Q: The target is the ribonuclease VapC from a TACK group archaeon: MIYLDVNVLQYWLTADPRFGERSKEILKHHRDKATSALTIWILFVLNQGNEKKIMEAVDAIGLSVAPLTIQDLRDATTLSESLGLDVEDAIHLATMKRLGIDAIASNDKDFDKVSRVKRVF
The starting design is an 82-residue minibinder: MSKEELEEEFSKLARQLAEYWKENGLEDLAQLYAQLGMNDDPKTMESILEEMRELIKKEVKDEDIIKIFKKLKEVFEKIKNQ

The two are predicted to dock like this:
Amino acid sequence: MIYLDVNVLQYWLTADPRFGERSKEILKHHRDKATSALTIWILFVLNQGNEKKIMEAVDAIGLSVAPLTIQDLRDATTLSESLGLDVEDAIHLATMKRLGIDAIASNDKDFDKVSRVKRVF
Amino acid sequence: MSKEELEEEFSKLARQLAEYWKENGLEDLAQLYAQLGMNDDPKTMESILEEMRELIKKEVKDEDIIKIFKKLKEVFEKIKNQ
């Protein structure tokens, strides 16, 4: 099970010339994929007008989307402060902890500061 | 045919194929479908379609599905040449 950060999904969806192929290979290598509803909202913001296509992509790759909970948000404030992560990254981390996921697909090197998390990119 | 009519036909054919990818567990083809829907640059779309063709050649034996994909590529070429 791997948790997908928004940047990997965005690179893949948009066929980013720098990172699109790398992101595609990560998705091929991991059958069981999860993320947060927060991630989907950010994709909507980044790709206005393509929201239905994003939901089709979620279905097509069997991406498990976890709800964003008040507990995730509460835990994220503590994680952000203690680990020096921005709040979005802390929400991803809080969600991963609740789901028991220790691997993240992300281009954000800030996750390398988190000893329990293995960053894949 | 208008560009809009061709684009609607392209989307219809792509969705028919996507149902087949999903029903038959063809995850790599399903991923390419998702990518194809998010990109409108003809060079990028052509690259994605070529990847789909290579996978279909290896993994799909259903002749009706192969015909639908060929039609999809024909519609793409008409859109590109507008």
How does it sit?

A: Every structure and outcome here comes from prediction, not from measurement. The binder docks mainly through its second helix. Its Q31, A34 and Q35 gather around target W12, its M38 lies against target L13 and I54, and its E51, on helix 3, forms a salt bridge with target K24.

Q: Does Y33F+M38L+N39Y make it a weaker binder?

A: Yes, weaker by prediction, with no reliable pose. In helix 2, Y33 loses the hydroxyl that bonds to target E56 and M38 becomes branched, while loop residue N39, which bonds to the target's L13 backbone, becomes bulky. Any could be responsible, and the starting design remains the current lead.

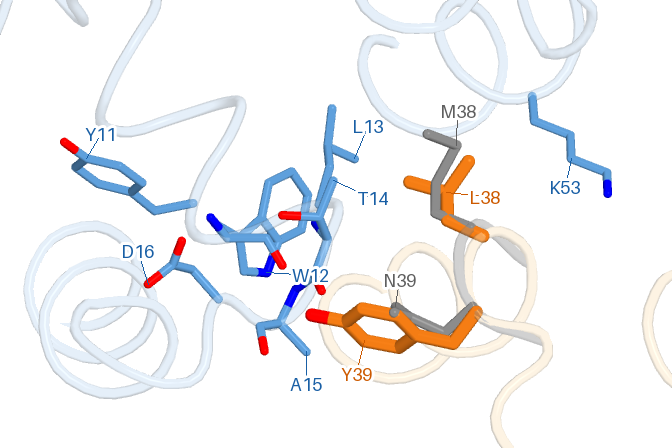
M38L+N39Y laid onto the earlier pose near target L13, T14 and K53, with old side chains gray, new ones orange and target residues blue. The close-ups each come from a single predicted structure, whose polar contacts are dashed; the discussion ignores those that don't recur across predictions.

Q: Does Y33P+N39D improve binding, or is it a liability?

A: It's a predicted liability, with no dependable placement. Proline tends to break helices, and aspartate lacks asparagine's hydrogen-bond donor, so either might unsettle the interface.

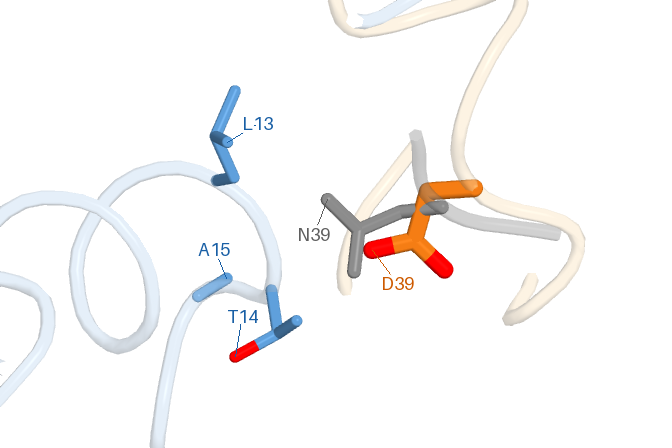
N39D laid onto the earlier pose beside target L13, T14 and A15.

Q: In what direction, if any, would E27W+Q35I move binding?

A: Downward, in the model, and the pose is uncertain. E27, in helix 2, only grazes target R31, but Q35 bonds to the target's W12 backbone, which an isoleucine side chain cannot do. That may be the cost.

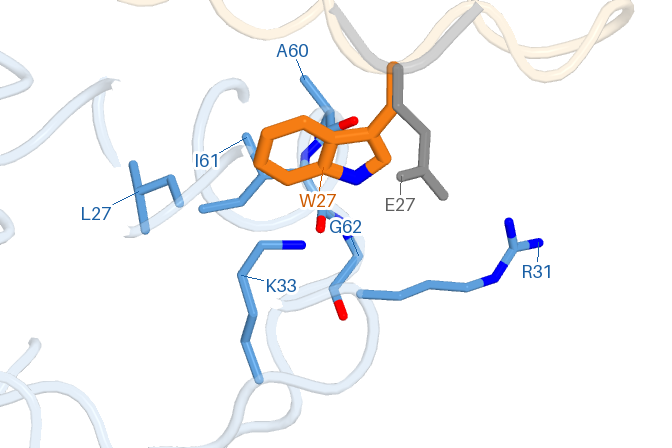
E27W laid onto the earlier pose near target L27, R31 and K33.

Q: Does E27V+N39R+E51M weaken binding?

A: Yes, it is predicted to, and no trustworthy pose emerges. Removing two acids, including the partner of target K24, and adding arginine may suit this lysine-rich surface poorly.

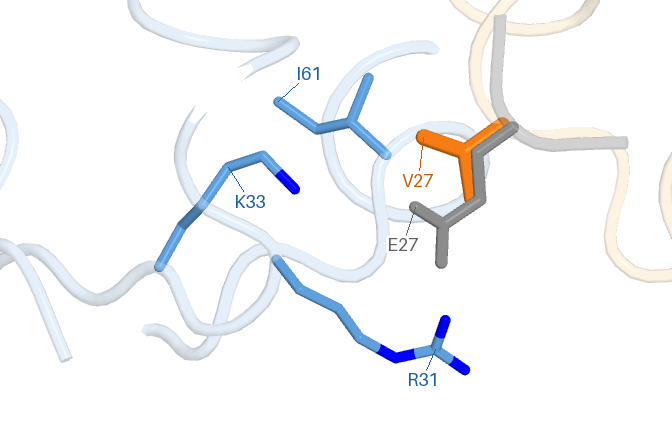
E27V laid onto the earlier pose near target R31, K33 and I61.

Q: Is L32I+E51D an improvement or a liability?

A: A computed liability, again without a clear pose. L32, in helix 2, just brushes target K24, and aspartate keeps E51's charge with less reach. The contacts don't explain the drop.

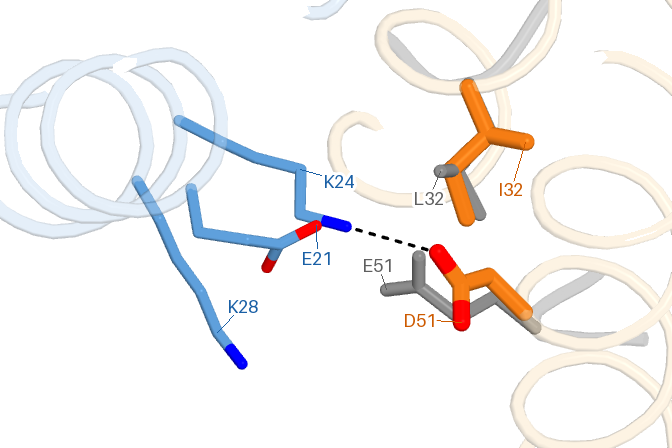
L32I+E51D near target E21, K24 and K28.

Q: Which way, if any, would E27Q+M38F move binding?

A: Upward, by prediction, making this the current lead. F38 keeps methionine's contacts with target L13, N47, N50, K53 and I54 and adds T14, so a ring seems to fill this patch well. Q27 settles against target R31. The binder's E51 also gains a salt bridge to target K28, while its Y33 trades target E56 for A60.

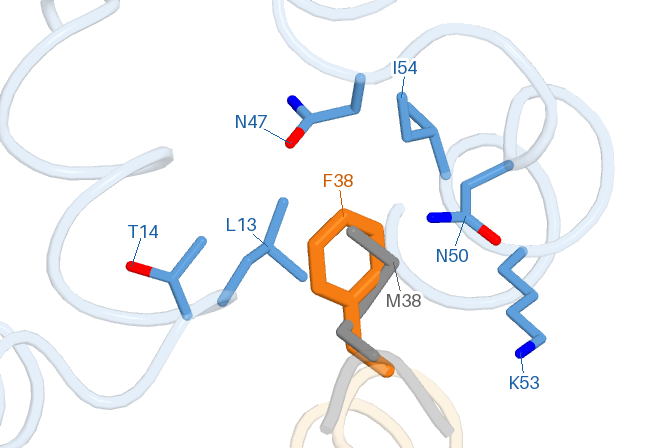
M38F among target L13, T14, N47, N50, K53 and I54.

Q: Does Y33L+E51D make it a weaker binder?

A: No, predicted binding is about unchanged, and the current lead stands. L33 loses touch with target A60, and D51 keeps the bridge to target K24 but not K28. Those two contacts appear dispensable here.

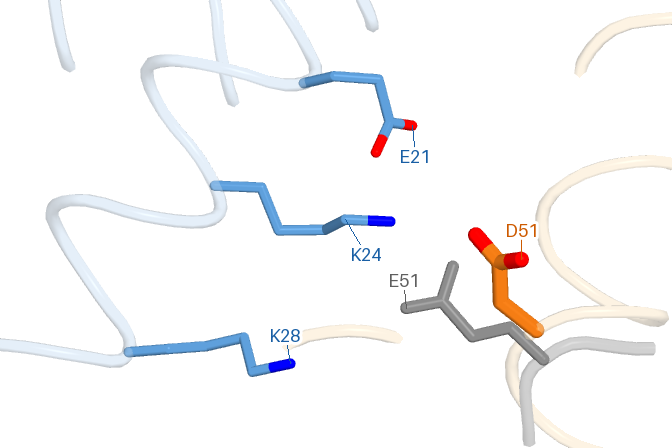
E51D beside target E21, K24 and K28.

Q: Does Q31I+T44L help or hurt?

A: It improves modelled binding greatly and becomes the current lead. Where Q31 touches target W12, L27 and I61, I31 lies against W12, L27, K24 and K28, and its backbone bonds to W12. Isoleucine plausibly suits these greasy side chains and lysine stems. On helix 3, L44 turns a glancing contact with target A15 into packing, so either mutation may contribute.

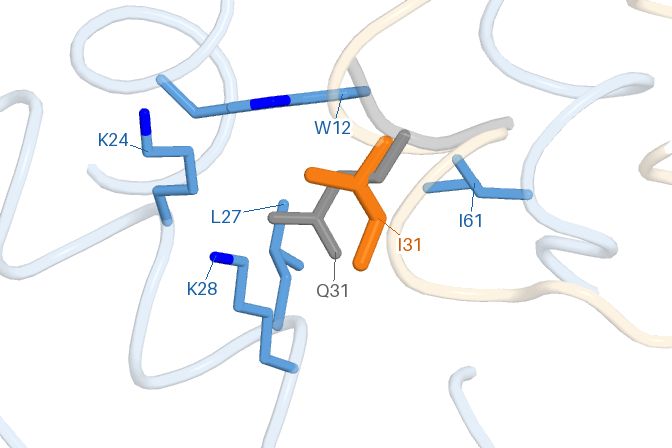
Q31I among target W12, K24, L27, K28 and I61.

Q: In what direction would A30F+Q35F move binding?

A: Sharply downward, as computed, with no credible pose. A30, in helix 2, skims target A60 and I61, where a rigid ring may not fit. Phenylalanine also cannot make Q35's hydrogen bonds to target K24 and the W12 backbone.

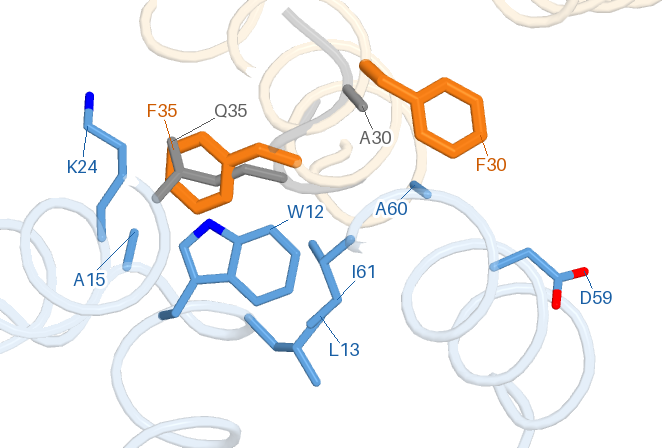
A30F+Q35F near target W12, K24, A60 and I61.

Q: Does W21F+Y33W weaken binding?

A: No, it is predicted to strengthen it, giving a new current lead. The larger W33 covers target E56 as well as A60, and the binder's K22 gains a bond to the target's D59 backbone. Position 21, in helix 1, has no lasting target contact either way, so any effect there is probably indirect.

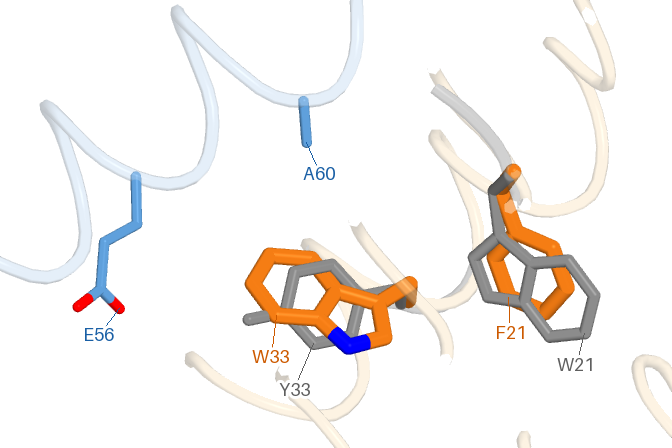
W21F+Y33W with target E56 and A60.

Q: Is K22R+I31V+E51A a gain or a liability?

A: A severe liability in the prediction. R22, in helix 1, loses the bond to target D59, and A51 gives up the salt bridges to target K24 and K28. V31 keeps isoleucine's partners, which points tentatively to the lost polar contacts.

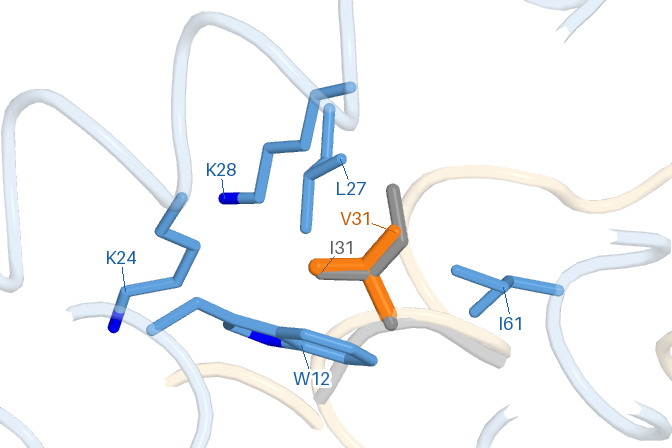
I31V among target W12, K24, L27 and K28.

Q: Where would Q27N+F38R take binding?

A: Far downward, by prediction. R38 bonds to target N47 but abandons T14, K53 and I54, putting a charge where the ring fits snugly. That is the likelier cause, since N27 keeps the bond to target K33 and adds one to the K28 backbone.

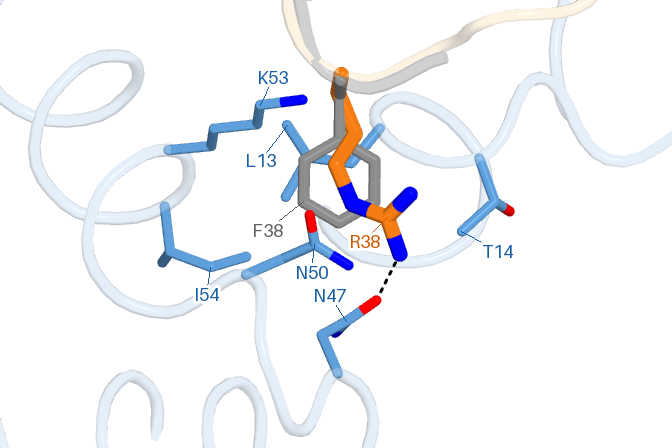
F38R near target L13, N47, N50, K53 and I54.

Q: Does A18L+A30R+G37M make it a weaker binder?

A: No, a stronger one in the model, and it becomes the current lead. L18 reaches from helix 1 to target A60, which alanine does not. R30 rests on A60 too and bonds to its backbone, perhaps fitting because it is flexible. These gains seem to outweigh losses: M37, in helix 2, lacks glycine's backbone bond to target K53, and the binder lets go of target K33, E56 and D59.

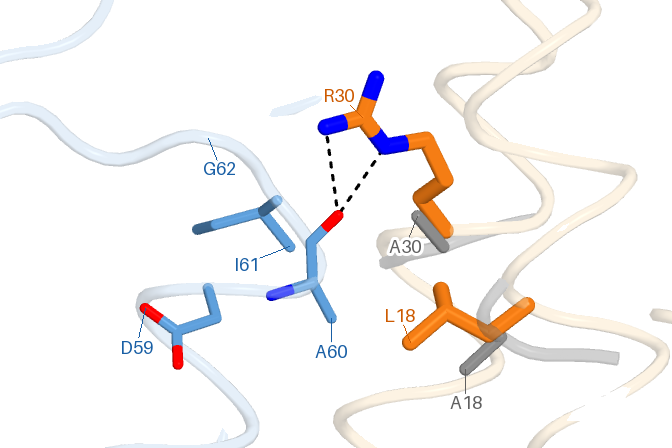
A18L+A30R near target D59, A60, I61 and G62.

Q: Does Q27H+D28F+L44I improve binding, or is it a liability?

A: Neither; it's predicted to be neutral and is not kept. H27 still bonds to the target backbone, neighboring F28 touches target K24 as well as K28, and I44 holds target A15. The binder's I31 loses both lysines and its E51 loses target K28, so gains and losses may cancel.

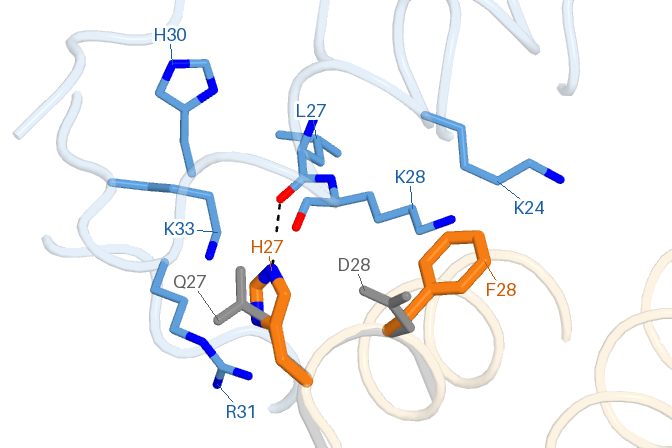
Q27H+D28F near target K24, L27, K28 and R31.

Q: Which way would R30Q+Q35N move binding?

A: Downward, as modelled. Q30 keeps the backbone bond to target A60 but not the packing. The shorter N35 bonds to target W12 but misses K24, and the binder's I31 loses its backbone bond to W12. Side-chain length may matter at either position.

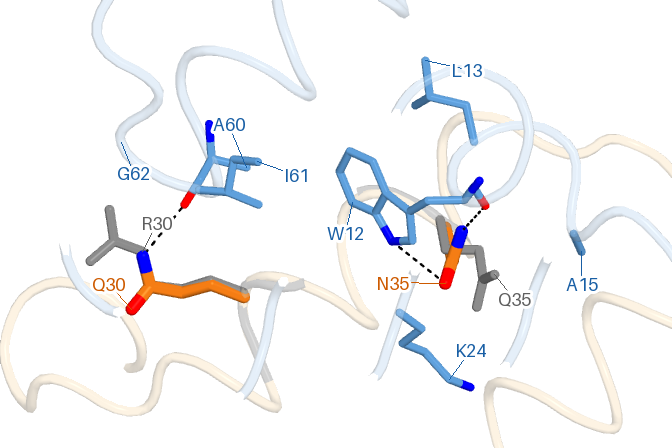
R30Q+Q35N near target W12, K24 and A60.

Q: Does A34I+E51F weaken binding?

A: Yes, the predicted binding is much weaker. I34 adds target A60 to alanine's W12 and A57, but the binder's L18 and W33 both lose A60, suggesting that the extra bulk props the proteins apart. F51 also forfeits both salt bridges, so the blame cannot be assigned.

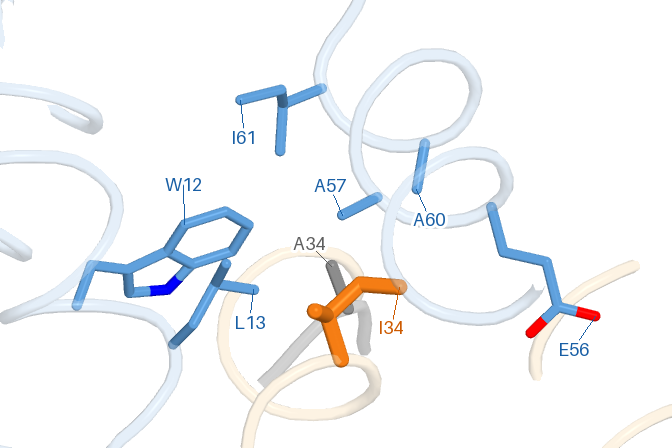
A34I near target W12, A57 and A60.

Q: Is Q27E+L44K helpful or harmful?

A: Neither, by prediction, so the current lead stays. E27 loses glutamine's bonds to the backbone of target L27 and H30. K44 still rests on target A15 and adds a bond to the T14 backbone, which may compensate.

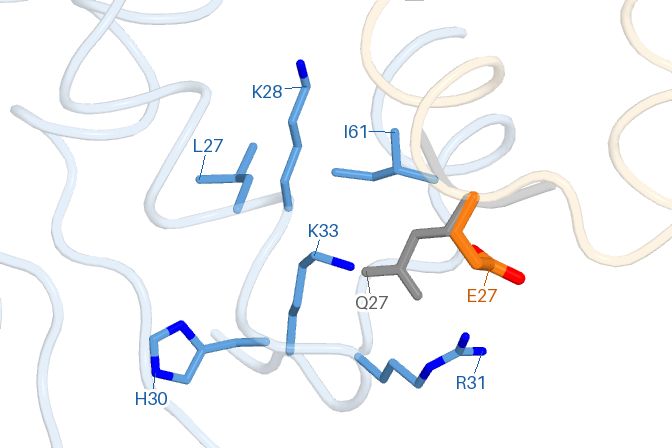
Q27E near target L27, H30 and R31.

Q: In what direction, if any, would G25L+D28E+E51D move binding?

A: Steeply downward, as computed. L25 loses a faint contact with target R31, E28 still lies on target K28, and D51 bridges only target K24. The binder's L18 and R30 lose contacts at target A60, and its Q35 loses target K24. Since E51D is tolerated alongside Y33L, replacing the flexible loop glycine is a suspect, though unproven.

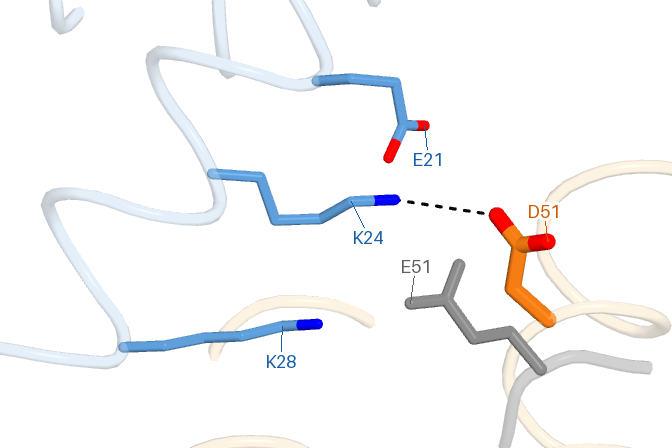
E51D with target E21, K24 and K28.

Q: Which design is best overall?

A: The one carrying A18L+W21F+E27Q+A30R+Q31I+Y33W+G37M+M38F+T44L, predicted to bind far better than the start, with a confidently modelled interface: MSKEELEEEFSKLARQLLEYFKENGLQDLRILWAQLMFNDDPKLMESILEEMRELIKKEVKDEDIIKIFKKLKEVFEKIKNQ

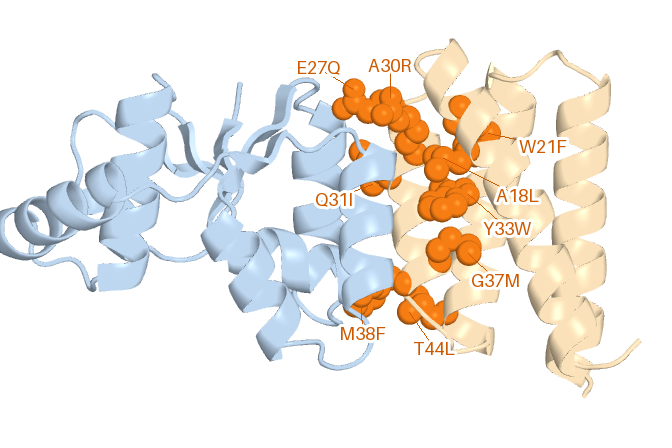
The final complex, with the target pale blue, the binder pale orange and side chains that differ from the start as orange spheres.

Q: What does this target want from a binder?

A: The predictions favor a helix with a hydrophobic side chain at 31 and a small one at 34 against target W12, glutamine at 35 bonding to W12 and K24, and an aromatic ring at 38 by target L13. They favor covering target A60 with L18, R30 and W33, and keeping an acid at 51 facing the target's lysines. Positions 27 and 44 are more forgiving.

Designs fare worse in the models with a charge at 38, a ring at 30, bulk at 34, a nonpolar residue at 35 or 51, or a replacement for G25 or N39. Because the mutations come in groups, each of these preferences remains an inference.